The target is a TlpA disulfide reductase family protein from Thermithiobacillus. The site considered here consists of a short stretch of helix and several loops, with a mix of acidic and hydrophobic side chains.

Target sequence: MRSKAIIWAPVIFLAGGLAGWFGHQAFQSPQPAPVSVMDSATDETSSVAPSVALPDLDGREVKLTDYKGKVLVVNLWASWCPPCQKETPEFVELQKELGGQGVQFVGIGVDEEEPIREFVARMGVNYPILLAGDQGDQILLDFGDTQGALPYTLVIDRSGKVRERHLGYYPQDELRQTLQGLIPEKA

The binder is a nanobody (VHH) that starts as: QVQLQESGGGLVQAGGSLRLSCAASGHTFNIDRMGWFRQAPGKEREFVGAIKLKSGSTSYADSVKDRFTISRDNAKNTVYLEMNNLKPEDTAVYYCAARGSDEPAGHLLLFAGYWGQGTQVTVSS

In silico complex, binder last:
Amino acid sequence: MRSKAIIWAPVIFLAGGLAGWFGHQAFQSPQPAPVSVMDSATDETSSVAPSVALPDLDGREVKLTDYKGKVLVVNLWASWCPPCQKETPEFVELQKELGGQGVQFVGIGVDEEEPIREFVARMGVNYPILLAGDQGDQILLDFGDTQGALPYTLVIDRSGKVRERHLGYYPQDELRQTLQGLIPEKA
Amino acid sequence: QVQLQESGGGLVQAGGSLRLSCAASGHTFNIDRMGWFRQAPGKEREFVGAIKLKSGSTSYADSVKDRFTISRDNAKNTVYLEMNNLKPEDTAVYYCAARGSDEPAGHLLLFAGYWGQGTQVTVSS
């Protein structure tokens, strides 16, 4: 009953239909054109990577579309986050292992800049790190992290489609297996 | 602990203005950031804006940044959301959130430990 659960509890409690507000609303679409409406909304909102244009640690603007054609692992994290600290060395190893096969990790730090820089240096991060700045709350929501939990990882295939959303620590062997399945796919 | 109470919601015609208040009570001495989220029926929750209480620095979602202003009255432990040029798509329940300074540095309002019950804003066309 702490933090984010309090918001969801009042919303759910106040509206008897809110138990279905994200799933039920979709099922209660008007009669028989569910395919065209649902397909259009579903394809654009569920499988399309969010647009991102953020500075890297050198101040250069980076867009996720700059990496189109690669299997992209986008990781939302913060320097104070213990499971982020646990998984980051494993991501560094995977970037080294799989980068030559078209895998690209990108971290988005939803934290103050100086703690991010310290973390990156301490962990030896070998992939681009982008700064969310004052946009961090909206970026988390845009990526589908409506509970605001970290770490949060998107896996995006070579065509730019989101194939997985992973909340929390991402075990290295599971992520390796996912990426190995996506590497042979065409863009 | 901290309690947040929103007020000022209601019905307003498109193009109108409305001012929401969020009063914090309880152990407020270590609250360092407050702000607003909203959720329309059938839509995902959306960040509206935030204010750092010590500096007064504000940030806003792109959808509202030219129309909405967040301000504070630290003596009353209250933040305000002034909403101008309201549109029907601004119709939503508006939630106040507050973050304590004892939470991890850089922690976002989305991770805030304190939330209000929400206040309804309805903008008629």

On the target, the helix contributes G136, D137, Q138, L140 and L141, and the loop residues include W80, V110, E112, D134 and G148. Numbering is sequential along each chain and follows no antibody scheme. All structures here are computed, so every effect on binding is a prediction, not a measurement. Each candidate is made from the best design so far, called the working design, and compared with it.

## Candidate 1

Q: The starting nanobody has no reliable placement on the target, so its CDR3 residue H107 has no assignable contacts. What does H107D do?

A: The candidate is predicted to bind more weakly. It also lacks a reliable placement, so contacts cannot explain the difference. H107 stays.

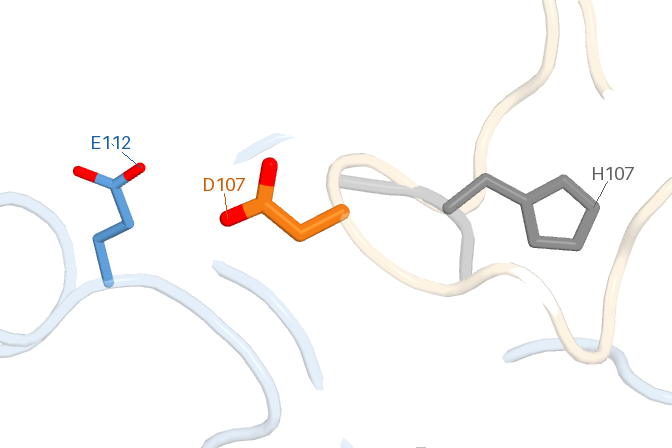
H107D near target E112, with the old binder laid onto the new pose, the old side chain gray, the new one orange and target residues blue. Throughout, dashed lines are the polar contacts of just the one model drawn; only those that persist from model to model count as bonds in the text.

## Candidate 2

Q: S57R/F111L changes one residue in CDR2 and one in CDR3, neither with defined contacts yet. How does the pair fare?

A: It is predicted to bind more tightly and becomes the working design. The nanobody now adopts a defined position, with its R57 forming a salt bridge to target D134 and its L111 resting against target G148. Charge pairing and a better fit against the glycine may both help, but their effects cannot be separated.

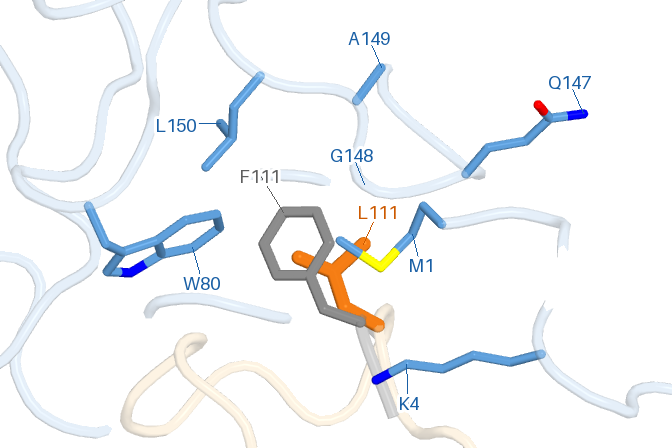
F111L, with target residues including W80, Q147, G148 and L150.

## Candidate 3

Q: In CDR2, K52 forms a salt bridge with target D134. In CDR3, L108 lies against target V110, G136, D137 and L140. What follows from K52R/L108G?

A: Predicted binding is about the same, and neither substitution is kept. In a shifted pose, R52 pairs with target E112 and D134, while G108 only grazes D137. Binder F37 and H107 gain contacts with target D137 and W80, respectively. These gains may offset the lost leucine packing.

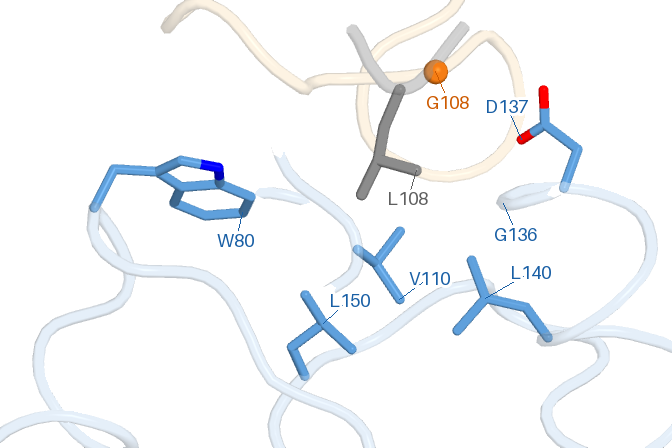
L108G, with target residues including V110, G136, D137 and L140.

## Candidate 4

Q: In CDR3, L109 makes a backbone hydrogen bond to target D137, while G113 has no consistent partner. What is the effect of L109F/G113Q?

A: This candidate is predicted to bind much more weakly and is dropped. The nanobody loses its defined position, and this pair alone cannot show which substitution is responsible.

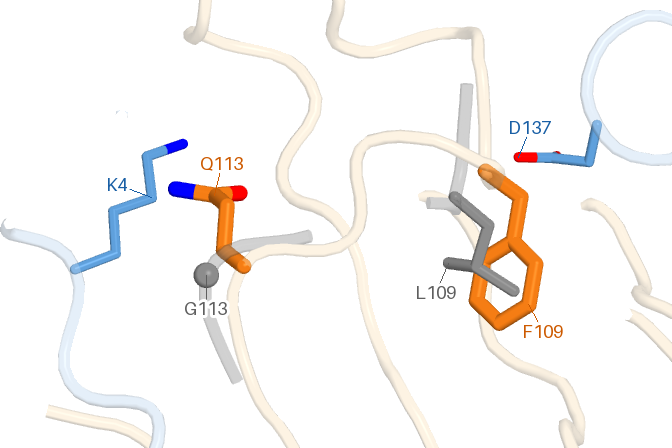
L109F/G113Q laid onto the earlier design's pose, with target K4 and D137.

## Candidate 5

Q: CDR3 residue G106 lightly brushes target W80 and E112. How does G106E compare?

A: With glutamate here, the nanobody is predicted to bind more weakly, so G106 stays. No dependable pose emerges. Repulsion from target E112 is one plausible cause, and loss of glycine's backbone freedom is another.

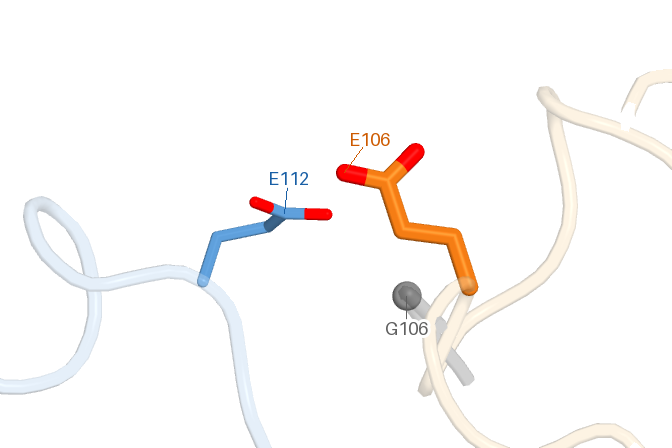
G106E laid onto the earlier design's pose, with target E112.

## Candidate 6

Q: Binder L108 contacts target V110, G136, D137 and L140, and binder G113 makes no lasting contact. What happens with L108F/G113W?

A: The pair is predicted to bind much more weakly and is set aside. The nanobody can no longer be placed reliably. Either large ring might disturb CDR3, but neither is tested alone here.

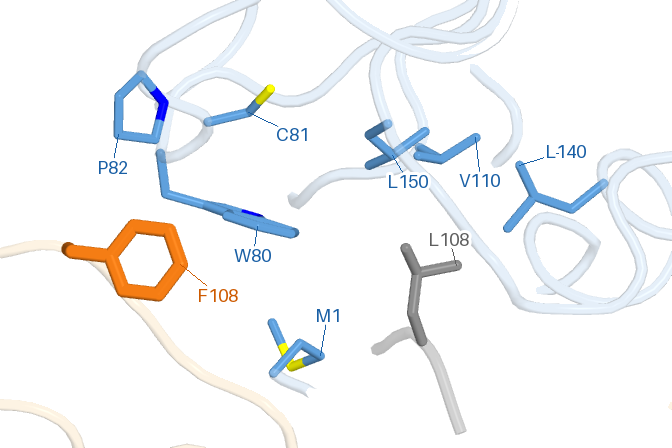
L108F laid onto the earlier design's pose, with target residues including W80, V110, L140 and L150.

## Candidate 7

Q: L108T replaces that same leucine, which lies against target V110, G136, D137 and L140. What is the result?

A: The nanobody is predicted to bind much more tightly, and this becomes the working design. T108 keeps the contacts with target G136, D137 and L140 but gives up V110. The pose shifts, bringing framework residue F37 against target D137. Threonine is shorter than leucine and carries a hydroxyl, which may let the binder settle better against this partly polar helix.

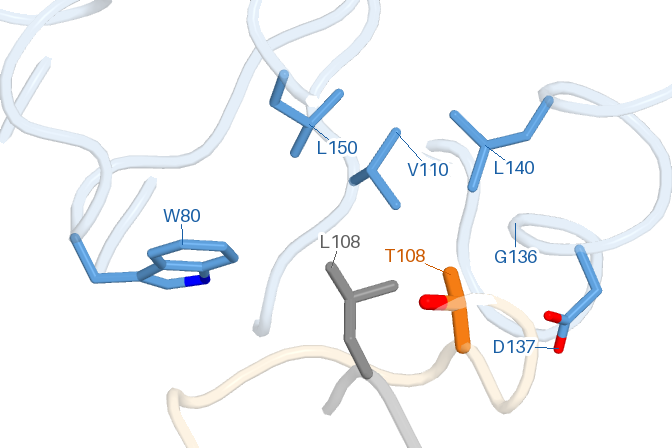
L108T, with target residues including V110, G136, D137 and L140.

## Candidate 8

Q: Binder G113 still has no regular contact with the target. What does G113Y do by itself?

A: It is predicted to make the nanobody bind much more weakly, so glycine stays. The defined pose disappears. Since there is no steady contact to lose at this position, the cause may be indirect: the end of CDR3 may need glycine's small size or flexible backbone.

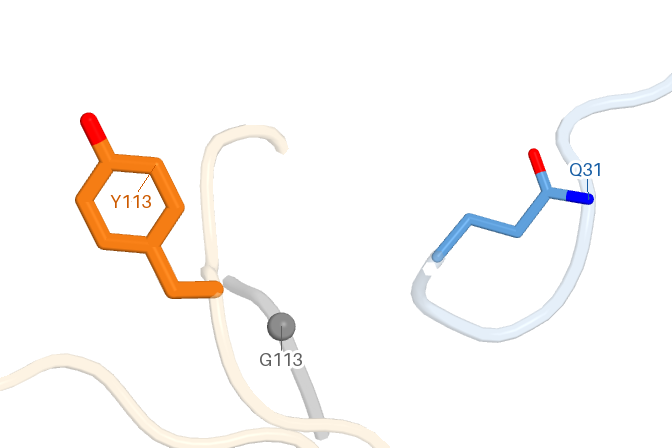
G113Y, with target Q31.

## Candidate 9

Q: Binder T108 sits against target G136, D137 and L140. How does T108Y fare?

A: The tyrosine variant is predicted to bind much more weakly and is discarded. Y108 touches target V110, G133, G136 and D137 and hydrogen bonds to the G133 backbone. As the pose shifts, binder L111 leaves target W80 for L140 and L150. The long ring may push CDR3 into a less favorable arrangement, despite the added contacts.

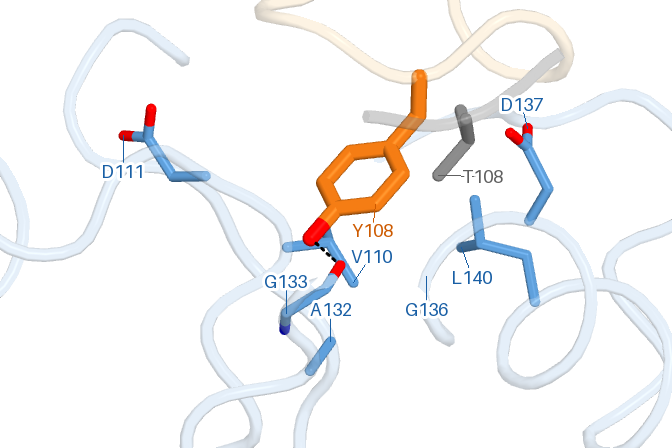
T108Y, with target residues including V110, G133, G136 and D137.

## Candidate 10

Q: Starting again from binder T108, against target G136, D137 and L140, what does T108H do?

A: Predicted binding is essentially unchanged, and T108 stays. The pose moves so that H108 meets target W80, V110, L140, G148 and L150, with a hydrogen bond to the G148 backbone. This smaller polar ring seems to find a comparable alternative fit, so size alone does not explain the preferences at this position.

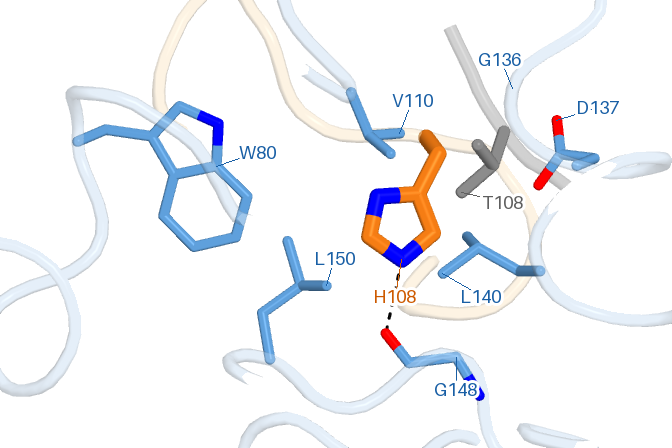
T108H, with target residues including W80, V110, L140, G148 and L150.

## Candidate 11

Q: In the working design, CDR2 residue K52 now makes only glancing contact with target D134. What comes of K52R alone?

A: The candidate is predicted to bind more tightly, and R52 is carried forward. With a shift in pose, it forms a salt bridge to target D134. Arginine's longer reach and broad charged group probably suit this carboxylate. The neutral result of K52R/L108G may reflect the different residue at binder position 108.

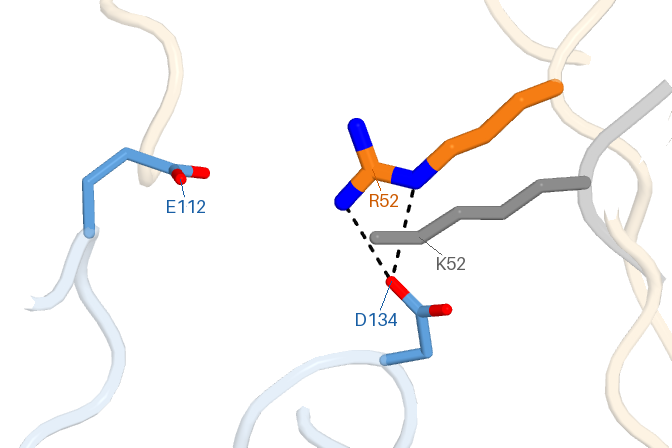
K52R, with target E112 and D134.

## Candidate 12

Q: Binder L109 makes a backbone hydrogen bond to target D137, and binder L111 rests on target W80 and G148. What about L109F/L111V?

A: Together they are predicted to make the nanobody bind more weakly, so both leucines stay. F109 keeps the hydrogen bond and adds packing against D137, while V111 still touches W80 and G148. In the shifted pose, binder A105 gains a backbone hydrogen bond to target W80, but binder L110 loses target G148. That loss may matter, though the contacts give no clear explanation.

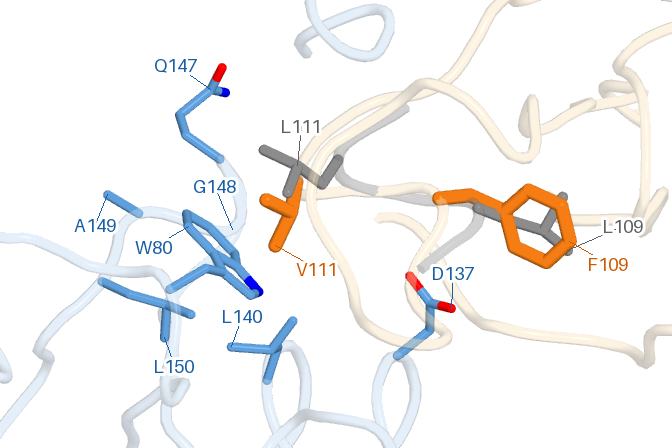
L109F/L111V, with target residues including W80, D137 and G148.

## Candidate 13

Q: In CDR3, H107 leans on target W80, while A112 has no persistent partner. What does H107L/A112W do?

A: This variant is predicted to bind much more weakly and is not kept. Its placement becomes uncertain. Losing the histidine's contact with W80, crowding the loop with tryptophan, or both could be responsible.

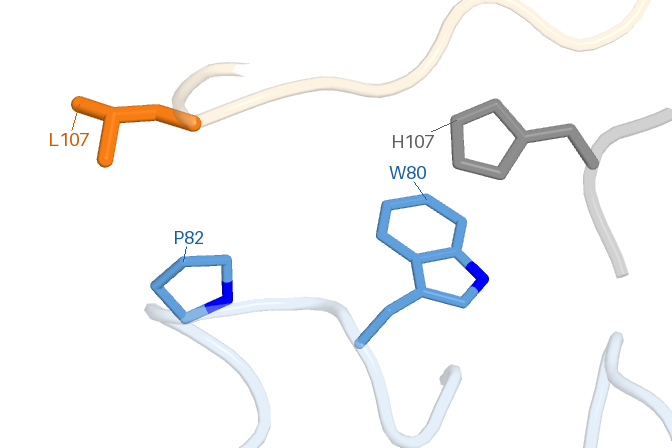
H107L laid onto the earlier design's pose, with target W80 and P82.

## Candidate 14

Q: G113L puts an aliphatic side chain at a binder position with no consistent target contact. How does it compare?

A: The nanobody is predicted to bind much more weakly, and G113 is retained. No trustworthy pose remains. Leucine and tyrosine each have this effect alone, which supports a structural role for glycine and could also account for the pairs containing G113Q and G113W.

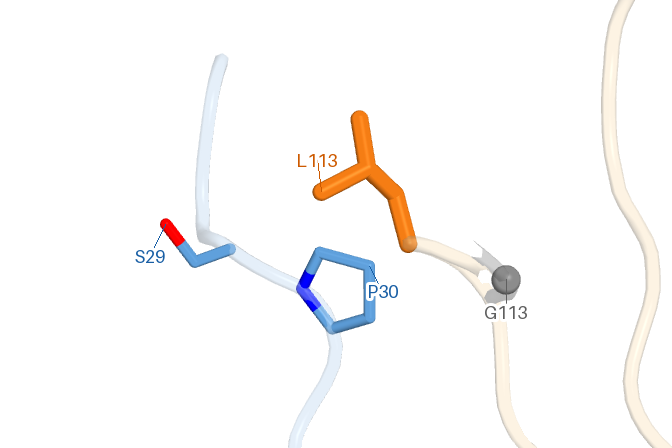
G113L laid onto the earlier design's pose, with target S29 and P30.

## Candidate 15

Q: CDR3 residue A105 touches target E112. What is the effect of A105R?

A: There is no clear change in predicted binding, so A105 stays. The pose shifts, and R105 lies against target W80 instead of pairing with E112. Binder H107 moves from W80 to E112, and binder T108 loses a hydrogen bond to target D137. The rearrangement appears to trade contacts without a net gain.

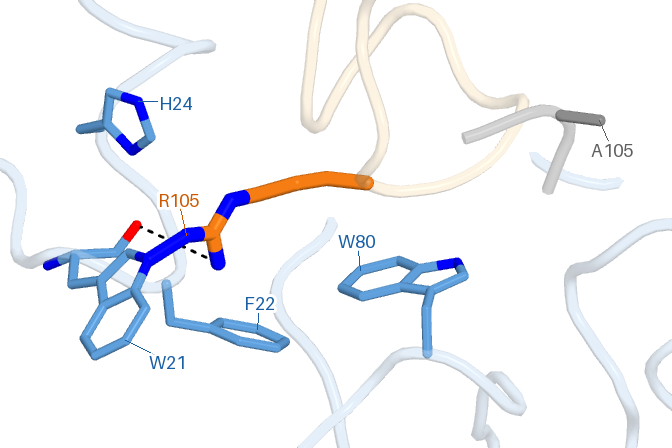
A105R, with the old binder laid onto the new pose and target W21, F22, H24 and W80 shown.

## The resulting design

The best design overall is candidate 11, which carries K52R/S57R/L108T/F111L: QVQLQESGGGLVQAGGSLRLSCAASGHTFNIDRMGWFRQAPGKEREFVGAIRLKSGRTSYADSVKDRFTISRDNAKNTVYLEMNNLKPEDTAVYYCAARGSDEPAGHTLLLAGYWGQGTQVTVSS

It is predicted to bind much more tightly than the starting nanobody, although confidence in its modeled interface is only moderate.

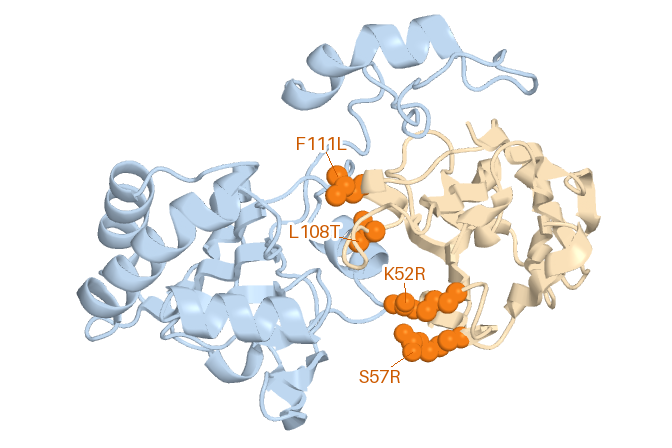
The whole final complex, with the target pale blue, the binder pale orange and side chains that differ from the start as orange spheres.

## What this target wants from a binder

The predictions favor arginines at CDR2 positions 52 and 57, both paired with target D134, although only R52 is tested alone. Against the target helix they favor a compact polar threonine at binder position 108, which in the final model hydrogen bonds to D137. Histidine does about as well.

Binder L109 and L110 add backbone hydrogen bonds to target D137, and the aromatic framework residues F37 and F47 lie against the helix. Binder P104, H107 and L111 cover target W80, while the leucines at 110 and 111 meet target G148.

The predictions argue against tyrosine at binder position 108, the acidic substitutions G106E and H107D, and the pairs L109F/L111V and H107L/A112W. Most consistently, they favor keeping binder G113, even though it makes no steady contact with the target.